Side-chain swaps in a minibinder against a RusA family endodeoxyribonuclease

The surface that the binder covers runs from a largely nonpolar strand and its neighbouring loops to a helical face on one side and a glycine-rich loop on the other. It belongs to a RusA family crossover junction endodeoxyribonuclease from Actinomycetes, and the binder lays two helices across it.

Target sequence: MKFTVIGLPVSQGSKRHVGRGIMVESSKNLRPWRDSVTAEARIARDGQMDGALLVACDFYLPRPKGHYGTGRNQGVLKPTAPRHPAKKPDIDKLARAILDALSAAGVYGDDAQVVRLEATKHYVTEHEADPLDVPGVIVTVSQTRSTR

Starting binder, 68 residues: QDEEEEEEFEETFVAFMELLVSLYNLAEEAGTEEAREEFLRLREEILRAMRQYYKAYMRRQRRKSRRQ

Predicted starting complex, target first:
Amino acid sequence: MKFTVIGLPVSQGSKRHVGRGIMVESSKNLRPWRDSVTAEARIARDGQMDGALLVACDFYLPRPKGHYGTGRNQGVLKPTAPRHPAKKPDIDKLARAILDALSAAGVYGDDAQVVRLEATKHYVTEHEADPLDVPGVIVTVSQTRSTR
Amino acid sequence: QDEEEEEEFEETFVAFMELLVSLYNLAEEAGTEEAREEFLRLREEILRAMRQYYKAYMRRQRRKSRRQ
């Protein structure tokens, strides 16, 4: 199965102190994000998937305005602009939120079924031919072929 | 100001996401094919609005790029 979620990807398990050593979730947007992923997964699923699974996540994050030039180069990416978002949010925590949402959606019975996880962070592309031109994630869940 | 605009963008984008989830839940609770079809139609309109809102936001951000 394959589906797209438009929204702002949020990492699972980010914490901050609120005093006395107590840790709380640092992003108020985690719940709306996970609920969006769960809903889209439920729309896309065709029953529960059994056996060994591959999950692929392609996250698309907004590019900061500082990556664009000024004056004669207004709106044009600087030559020094990073190709990929090599900063927070952490890719493993982004993927954790997806795996939890897939479980909540009933895509699989146990995330232990996931034997391969592929996760990539991208900046939102500026070309309409690219997979996603708005912030979000593309999720693919497939069965691995064990007969080989 | 830049932080204010980014926070407003995030709040608005999250509001769209929450609307989509709420409409999905209402369609599930109704449990009819008619409610499902209506949700799917509204979902497409909301997703289009989210794209348009993001693209307008990014056009403003690119025009506001600071000098190094």
């Amino acid at each position: 199965m394959k589906f797209t979620v438009i929204g702002l990807p949020v990492s699972q398990g980010s914490k901050r102190h609120v005093g006395r050593g107590i840790m709380v979730e640092s992003s108020k947007n985690l719940r709306p994000w996970r609920d969006s992923v769960t809903a889209e997964a439920r729309i896309a699923r065709d029953g529960q998937m059994d056996g060994a699974l591959l999950v692929a996540c392609d996250f698309y994050l907004p590019r900061p305005k500082g990556h664009y030039g000024t004056g004669r180069n207004q709106g044009v990416l600087k030559p020094t602009a990073p190709r990929h978002p090599a900063k927070k949010p952490d890719i493993d925590k982004l993927a954790r939120a997806i795996l939890d949402a897939l479980s909540a959606a009933g895509v699989y019975g146990d995330d232990a079924q996931v034997v391969r996880l592929e996760a990539t962070k991208h900046y939102v592309t500026e070309h309409e031919a690219d997979p996603l031109d708005v912030p979000g994630v593309i999720v693919t869940v497939s069965q691995t072929r064990s007969t080989r | 100001q830049d932080e204010e605009e980014e926070e407003e963008f995030e709040e608005t984008f999250v509001a769209f996401m929450e609307l989509l989830v709420s409409l999905y839940n209402l369609a599930e609770e109704a449990g009819t094919e008619e409610a499902r079809e209506e949700f799917l139609r509204l979902r497409e309109e909301i997703l289009r609005a989210m794209r348009q809102y993001y693209k307008a936001y990014m056009r403003r951000q690119r025009r506001k790029s600071r000098r190094q």

All structures are computed, and each change in binding reflects a model's assessment of the interface rather than a measurement. Swaps always refer to the binder, and the starting design is the first running best.

The first trial is R43S+R66Q. Binder R43 forms a salt bridge with target E40, while R66 has no lasting contact. According to the prediction, the swaps make the binder far worse at holding the target. Q66 hydrogen-bonds to target Q74, but S43 reaches nothing, and binder F39 leaves target I43. The lost charge pair is a plausible cause.

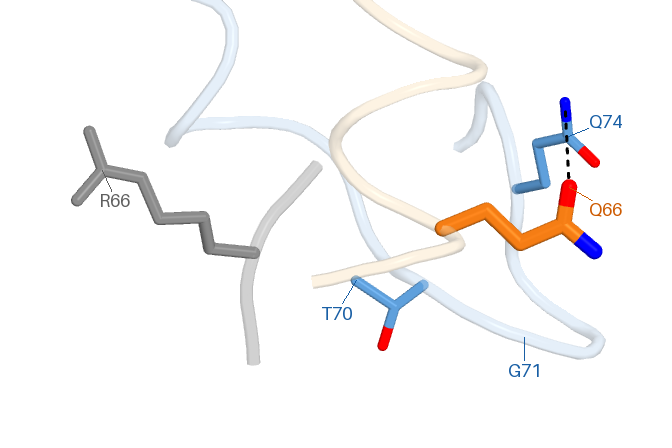
R66Q near target T70, G71 and Q74, with the old side chain gray, the new one orange and the target blue. In every panel, a dashed line is a polar contact in that particular model; the discussion ignores those that don't recur across predictions.

F9Y+V21F alters the first helix, where F9 rests on target L8 and V21 on target D35 and S36. Of the two designs, the running best is by far the better predicted binder. Y9 only grazes L8, and F21 lies against target D35 and A39. Either enlarged side chain may fit poorly.

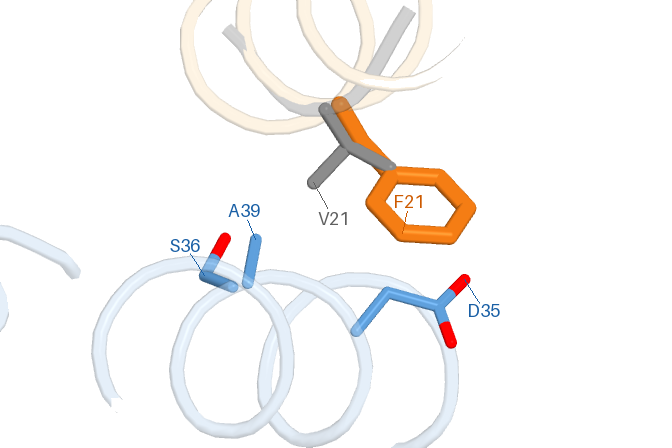
V21F with target D35, S36 and A39.

In F9Y+F13M+R51Q, the first swap recurs. F13 covers target I6, G7, L8 and P135, and R51 pairs with target D133 and touches V134. If these swaps were made, binding would probably be severely compromised. M13 keeps only L8, Y9 again makes glancing contact, and Q51 touches I6 and V134 without a salt bridge. Reduced nonpolar coverage and the lost charge could both contribute.

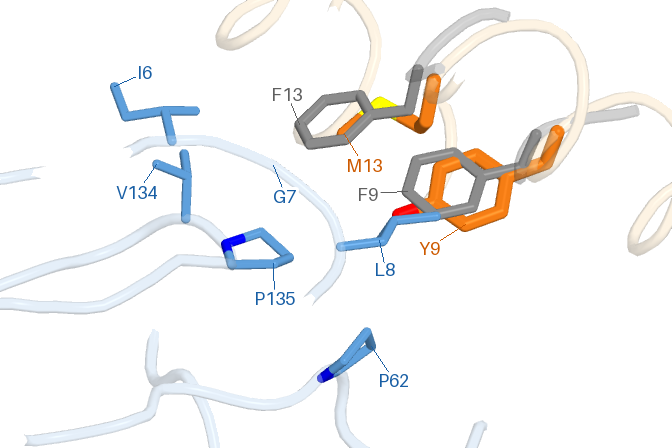
F13M and F9Y with target I6, G7, L8, P62, V134 and P135.

F13Y+E44A adds a hydroxyl to that same central ring and trims a glutamate with no stable target partner. With these swaps, the binder's modelled hold loosens. Y13 retains target G7, L8 and P135 but loses I6, and A44 remains uninvolved. The polar hydroxyl may sit badly in this nonpolar patch.

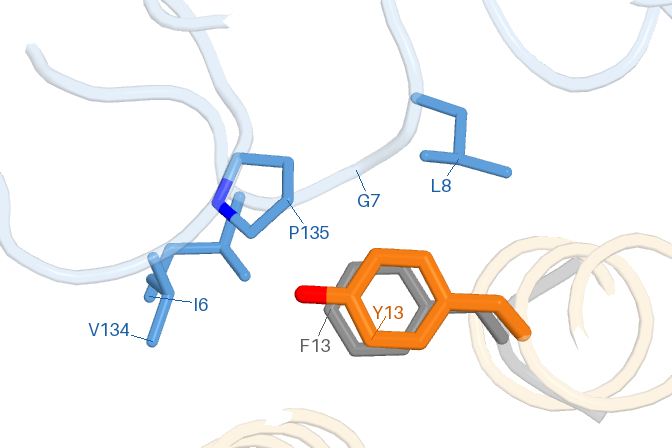
F13Y with target I6, G7, L8, V134 and P135.

D2Y+R43H replaces the binder's salt-bridge partners for target K65 and E40, respectively. Benchmarked against the running best, the variant ranks far lower for predicted binding. Y2 lies against K65 and H43 hydrogen-bonds to E40, but neither restores a charge pair. As with serine at position 43, binder F39 loses target I43, suggesting that arginine helps seat this region.

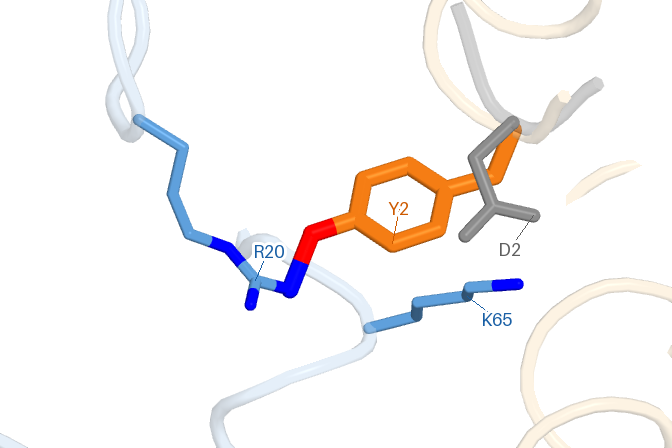
D2Y with target R20 and K65.

Next comes Y24E+R51Y+R66A. Y24 lies across target A39, R42 and I43, R51 pairs with target D133, and R66 is free. For the complex, this is predicted to be a strongly affinity-reducing change. E24 gains a salt bridge to R42, Y51 hydrogen-bonds to D133, and the A66 backbone bonds to target G71. These gains apparently cannot offset losing the ring at 24, the charge at 51, or the packing of binder F9 and F39.

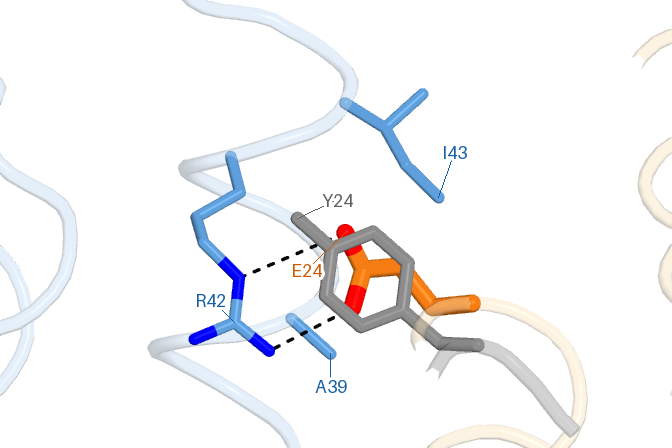
Y24E with target A39, R42 and I43.

E18Y+S65F replaces binder E18, which touches target P32, and S65, which brushes target T70. According to the prediction, the binder becomes much worse at holding the target. Y18 keeps P32, F65 finds no partner, and binder F39 again leaves target I43. These contacts do not readily explain so large a drop.

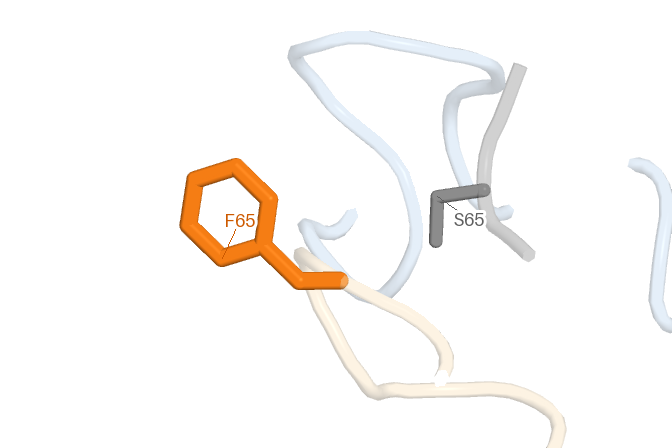
S65F, with no target residue close enough to be drawn.

F9I+Y54L+S65E changes the ring on target L8, the ring spanning target V124, V134 and P135, and the serine near target T70. Between this variant and the running best, the prediction heavily favors the running best. I9 and E65 make no lasting contact, L54 loses V124, and the binder shifts. The smaller side chains at 9 and 54 probably fill the nonpolar surface less well.

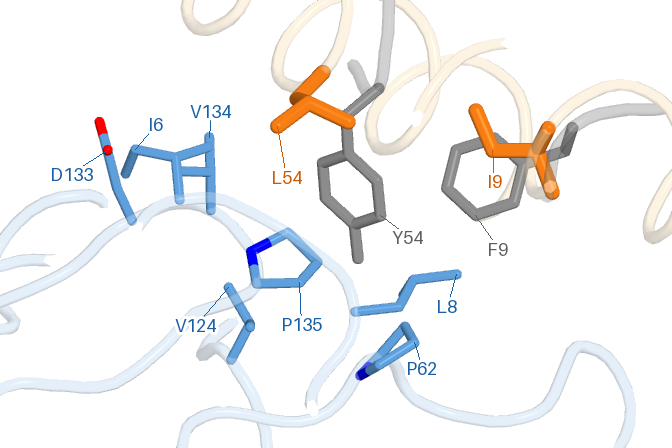
Y54L and F9I with target I6, L8, P62, V124, D133, V134 and P135.

R36Y+L47H alters the second helix, where R36 has no persistent contact and L47 sits on target I6. If these swaps were made, binding would probably be improved. Y36 just reaches target I43, H47 keeps I6, and binder D2 adds packing against target K65. These modest differences leave the cause unclear. Both swaps are carried forward in the new running best.

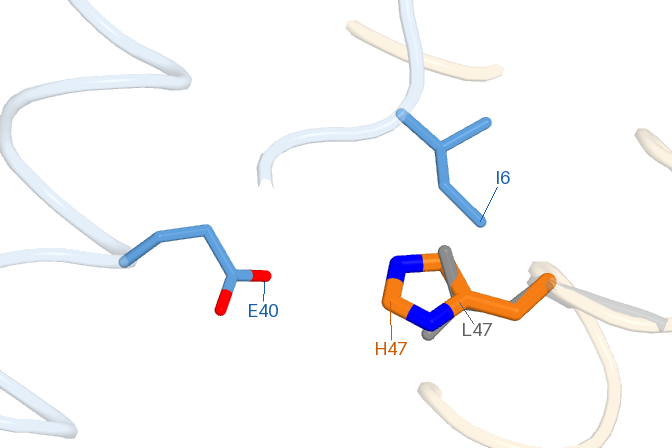
L47H with target I6 and E40.

In V14T+M17Q+R66G, binder V14 starts on target P32, M17 on G7, P32 and W33, and R66, in the current model, on Q74. With these swaps, the predicted hold is essentially unchanged, so the running best stays. T14 keeps P32, and G66 skims the glycine-rich loop. Q17 gives up P32 and W33 but hydrogen-bonds to the backbone of target L8, which may compensate.

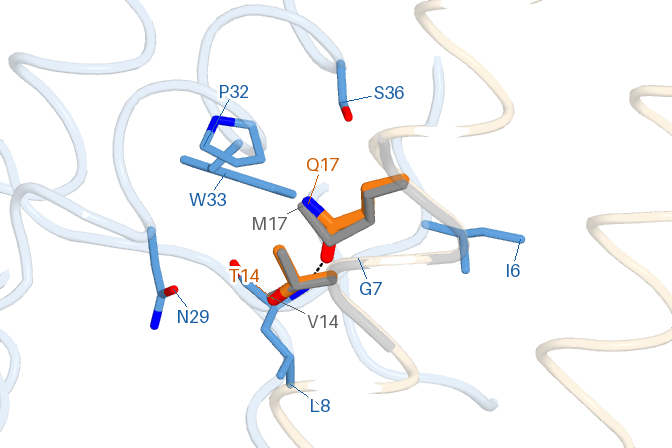
M17Q and V14T with target I6, G7, L8, N29, P32, W33 and S36.

F9I+M58F replaces the ring on target L8 and a methionine on target Y68. Against the running best, the variant ranks lower for predicted binding. F58 reaches target R63, K65 and Y68, but I9 loses L8, the binder shifts, and its F13 leaves target I6. The earlier F9I variant also shifts and loses both contacts, which suggests that F9 steadies the first helix.

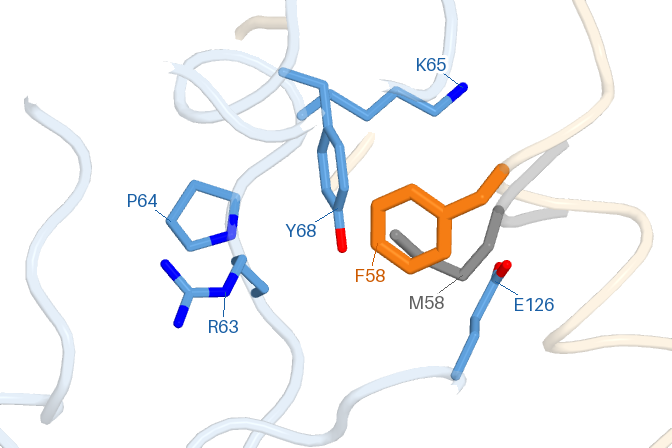
M58F with target R63, P64, K65, Y68 and E126.

Q61E+K64S concerns two residues beside target K65: Q61 leans on it and K64 grazes it. This is predicted to be a roughly affinity-neutral change, and it is not kept. Both positions leave that lysine, as does binder D2, while binder Y57 gains packing and a backbone hydrogen bond there. The lysine seems able to exchange partners at little cost.

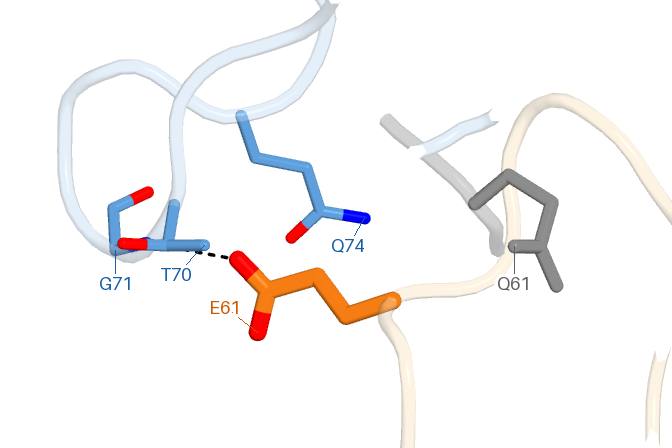
Q61E with target T70, G71 and Q74.

Y24F+R66A removes the hydroxyl from the ring on target A39, R42 and I43, and shortens the arginine on target Q74. According to the prediction, the binder is about as good as before at holding the target, and the running best stands. F24 and A66 preserve those contacts, and binder E28 pairs with target R42. The hydroxyl therefore appears dispensable.

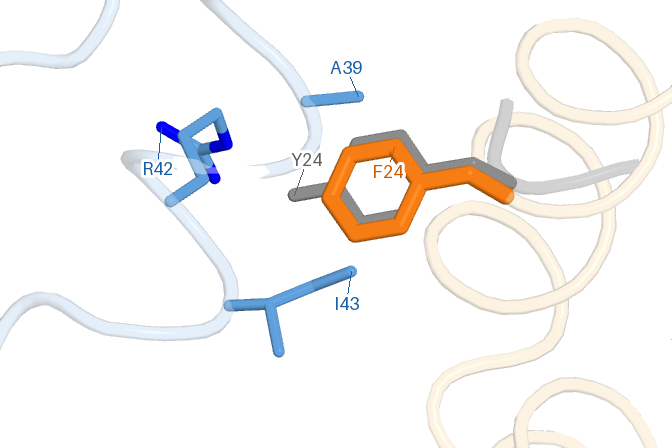
Y24F with target A39, R42 and I43.

D2N+E11R+Q61R changes the charge at three positions. Binder D2 pairs with target K65, Q61 rests on it, and E11 brushes target K28. Neither the variant nor the running best is clearly the better predicted binder, so nothing is adopted. N2 hydrogen-bonds to K65, R61 still touches it, and R11 is free. The salt bridge from position 2 looks replaceable.

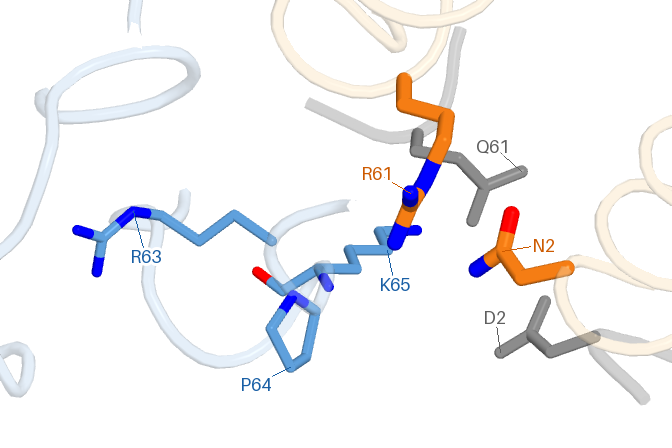
Q61R and D2N with target R63, P64 and K65.

F13Y+H47L+S65A revisits F13, now touching target I6, G7, L8, V134 and P135, along with H47 on I6 and S65 at the edge of the glycine-rich loop. If these swaps were made, binding would probably be compromised. L47 keeps I6 and A65 still skims the loop, but Y13 loses I6 and V134. This echoes the earlier F13Y result, although removing H47 may also matter.

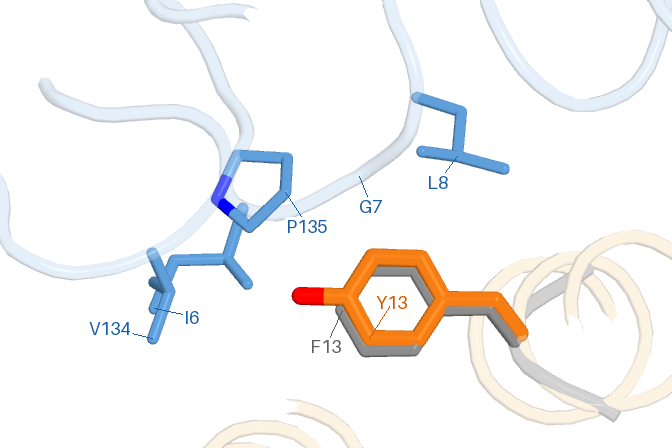
F13Y with target I6, G7, L8, V134 and P135.

Q1S+R62I+R66G changes both ends of the binder. Q1 is free, R62 touches target Y68 and G75 and pairs with E126, and R66 lies on target Q74. With these swaps, the modelled hold tightens. S1 stays free, I62 keeps only Y68, the G66 backbone bonds to target G71, and binder S65 bonds to the backbone of Y68. Shedding two long arginines may let the helix end settle against the loop, though R66G brings no gain in its earlier combination. All three swaps are carried forward.

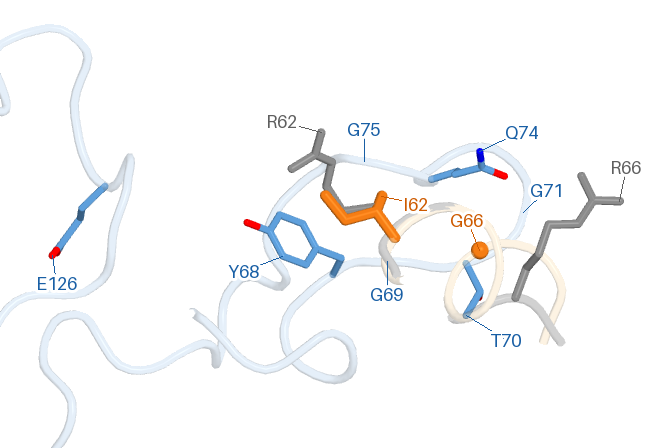
R62I and R66G with target Y68, G69, T70, G71, Q74, G75 and E126.

The best design overall is thus Q1S+R36Y+L47H+R62I+R66G, which has a confidently modelled interface and is predicted to bind better than the start.

Final binder: SDEEEEEEFEETFVAFMELLVSLYNLAEEAGTEEAYEEFLRLREEIHRAMRQYYKAYMRRQIRKSGRQ

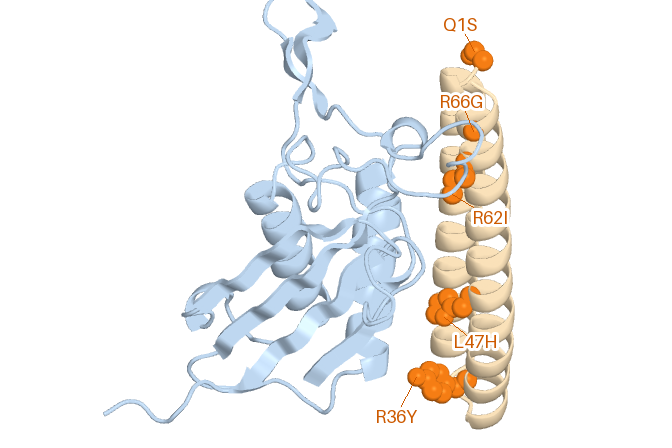
The whole final complex, with the target pale blue, the binder pale orange and side chains differing from the start as orange spheres.

Since no swap is tested alone, individual preferences remain inferences. The predictions favor aromatic cover of the target's nonpolar surface: phenylalanine at binder positions 9 and 13 over the patch around L8, tyrosine at 54 over V124, V134 and P135, and either ring at 24 over A39, R42 and I43, with binder F39 alongside. They favor arginine at 43 and 51, opposite target E40 and D133. The preferred design also has tyrosine at 36, histidine at 47, isoleucine at 62 against target Y68, and small residues at 65 and 66 bonding to the loop's backbone. Positions 2, 61 and 64, around target K65, tolerate other polar side chains. The predictions argue against tyrosine or aliphatic replacements at 9 and 13, added bulk at 21 or 65, and giving up central rings or arginines for new polar contacts.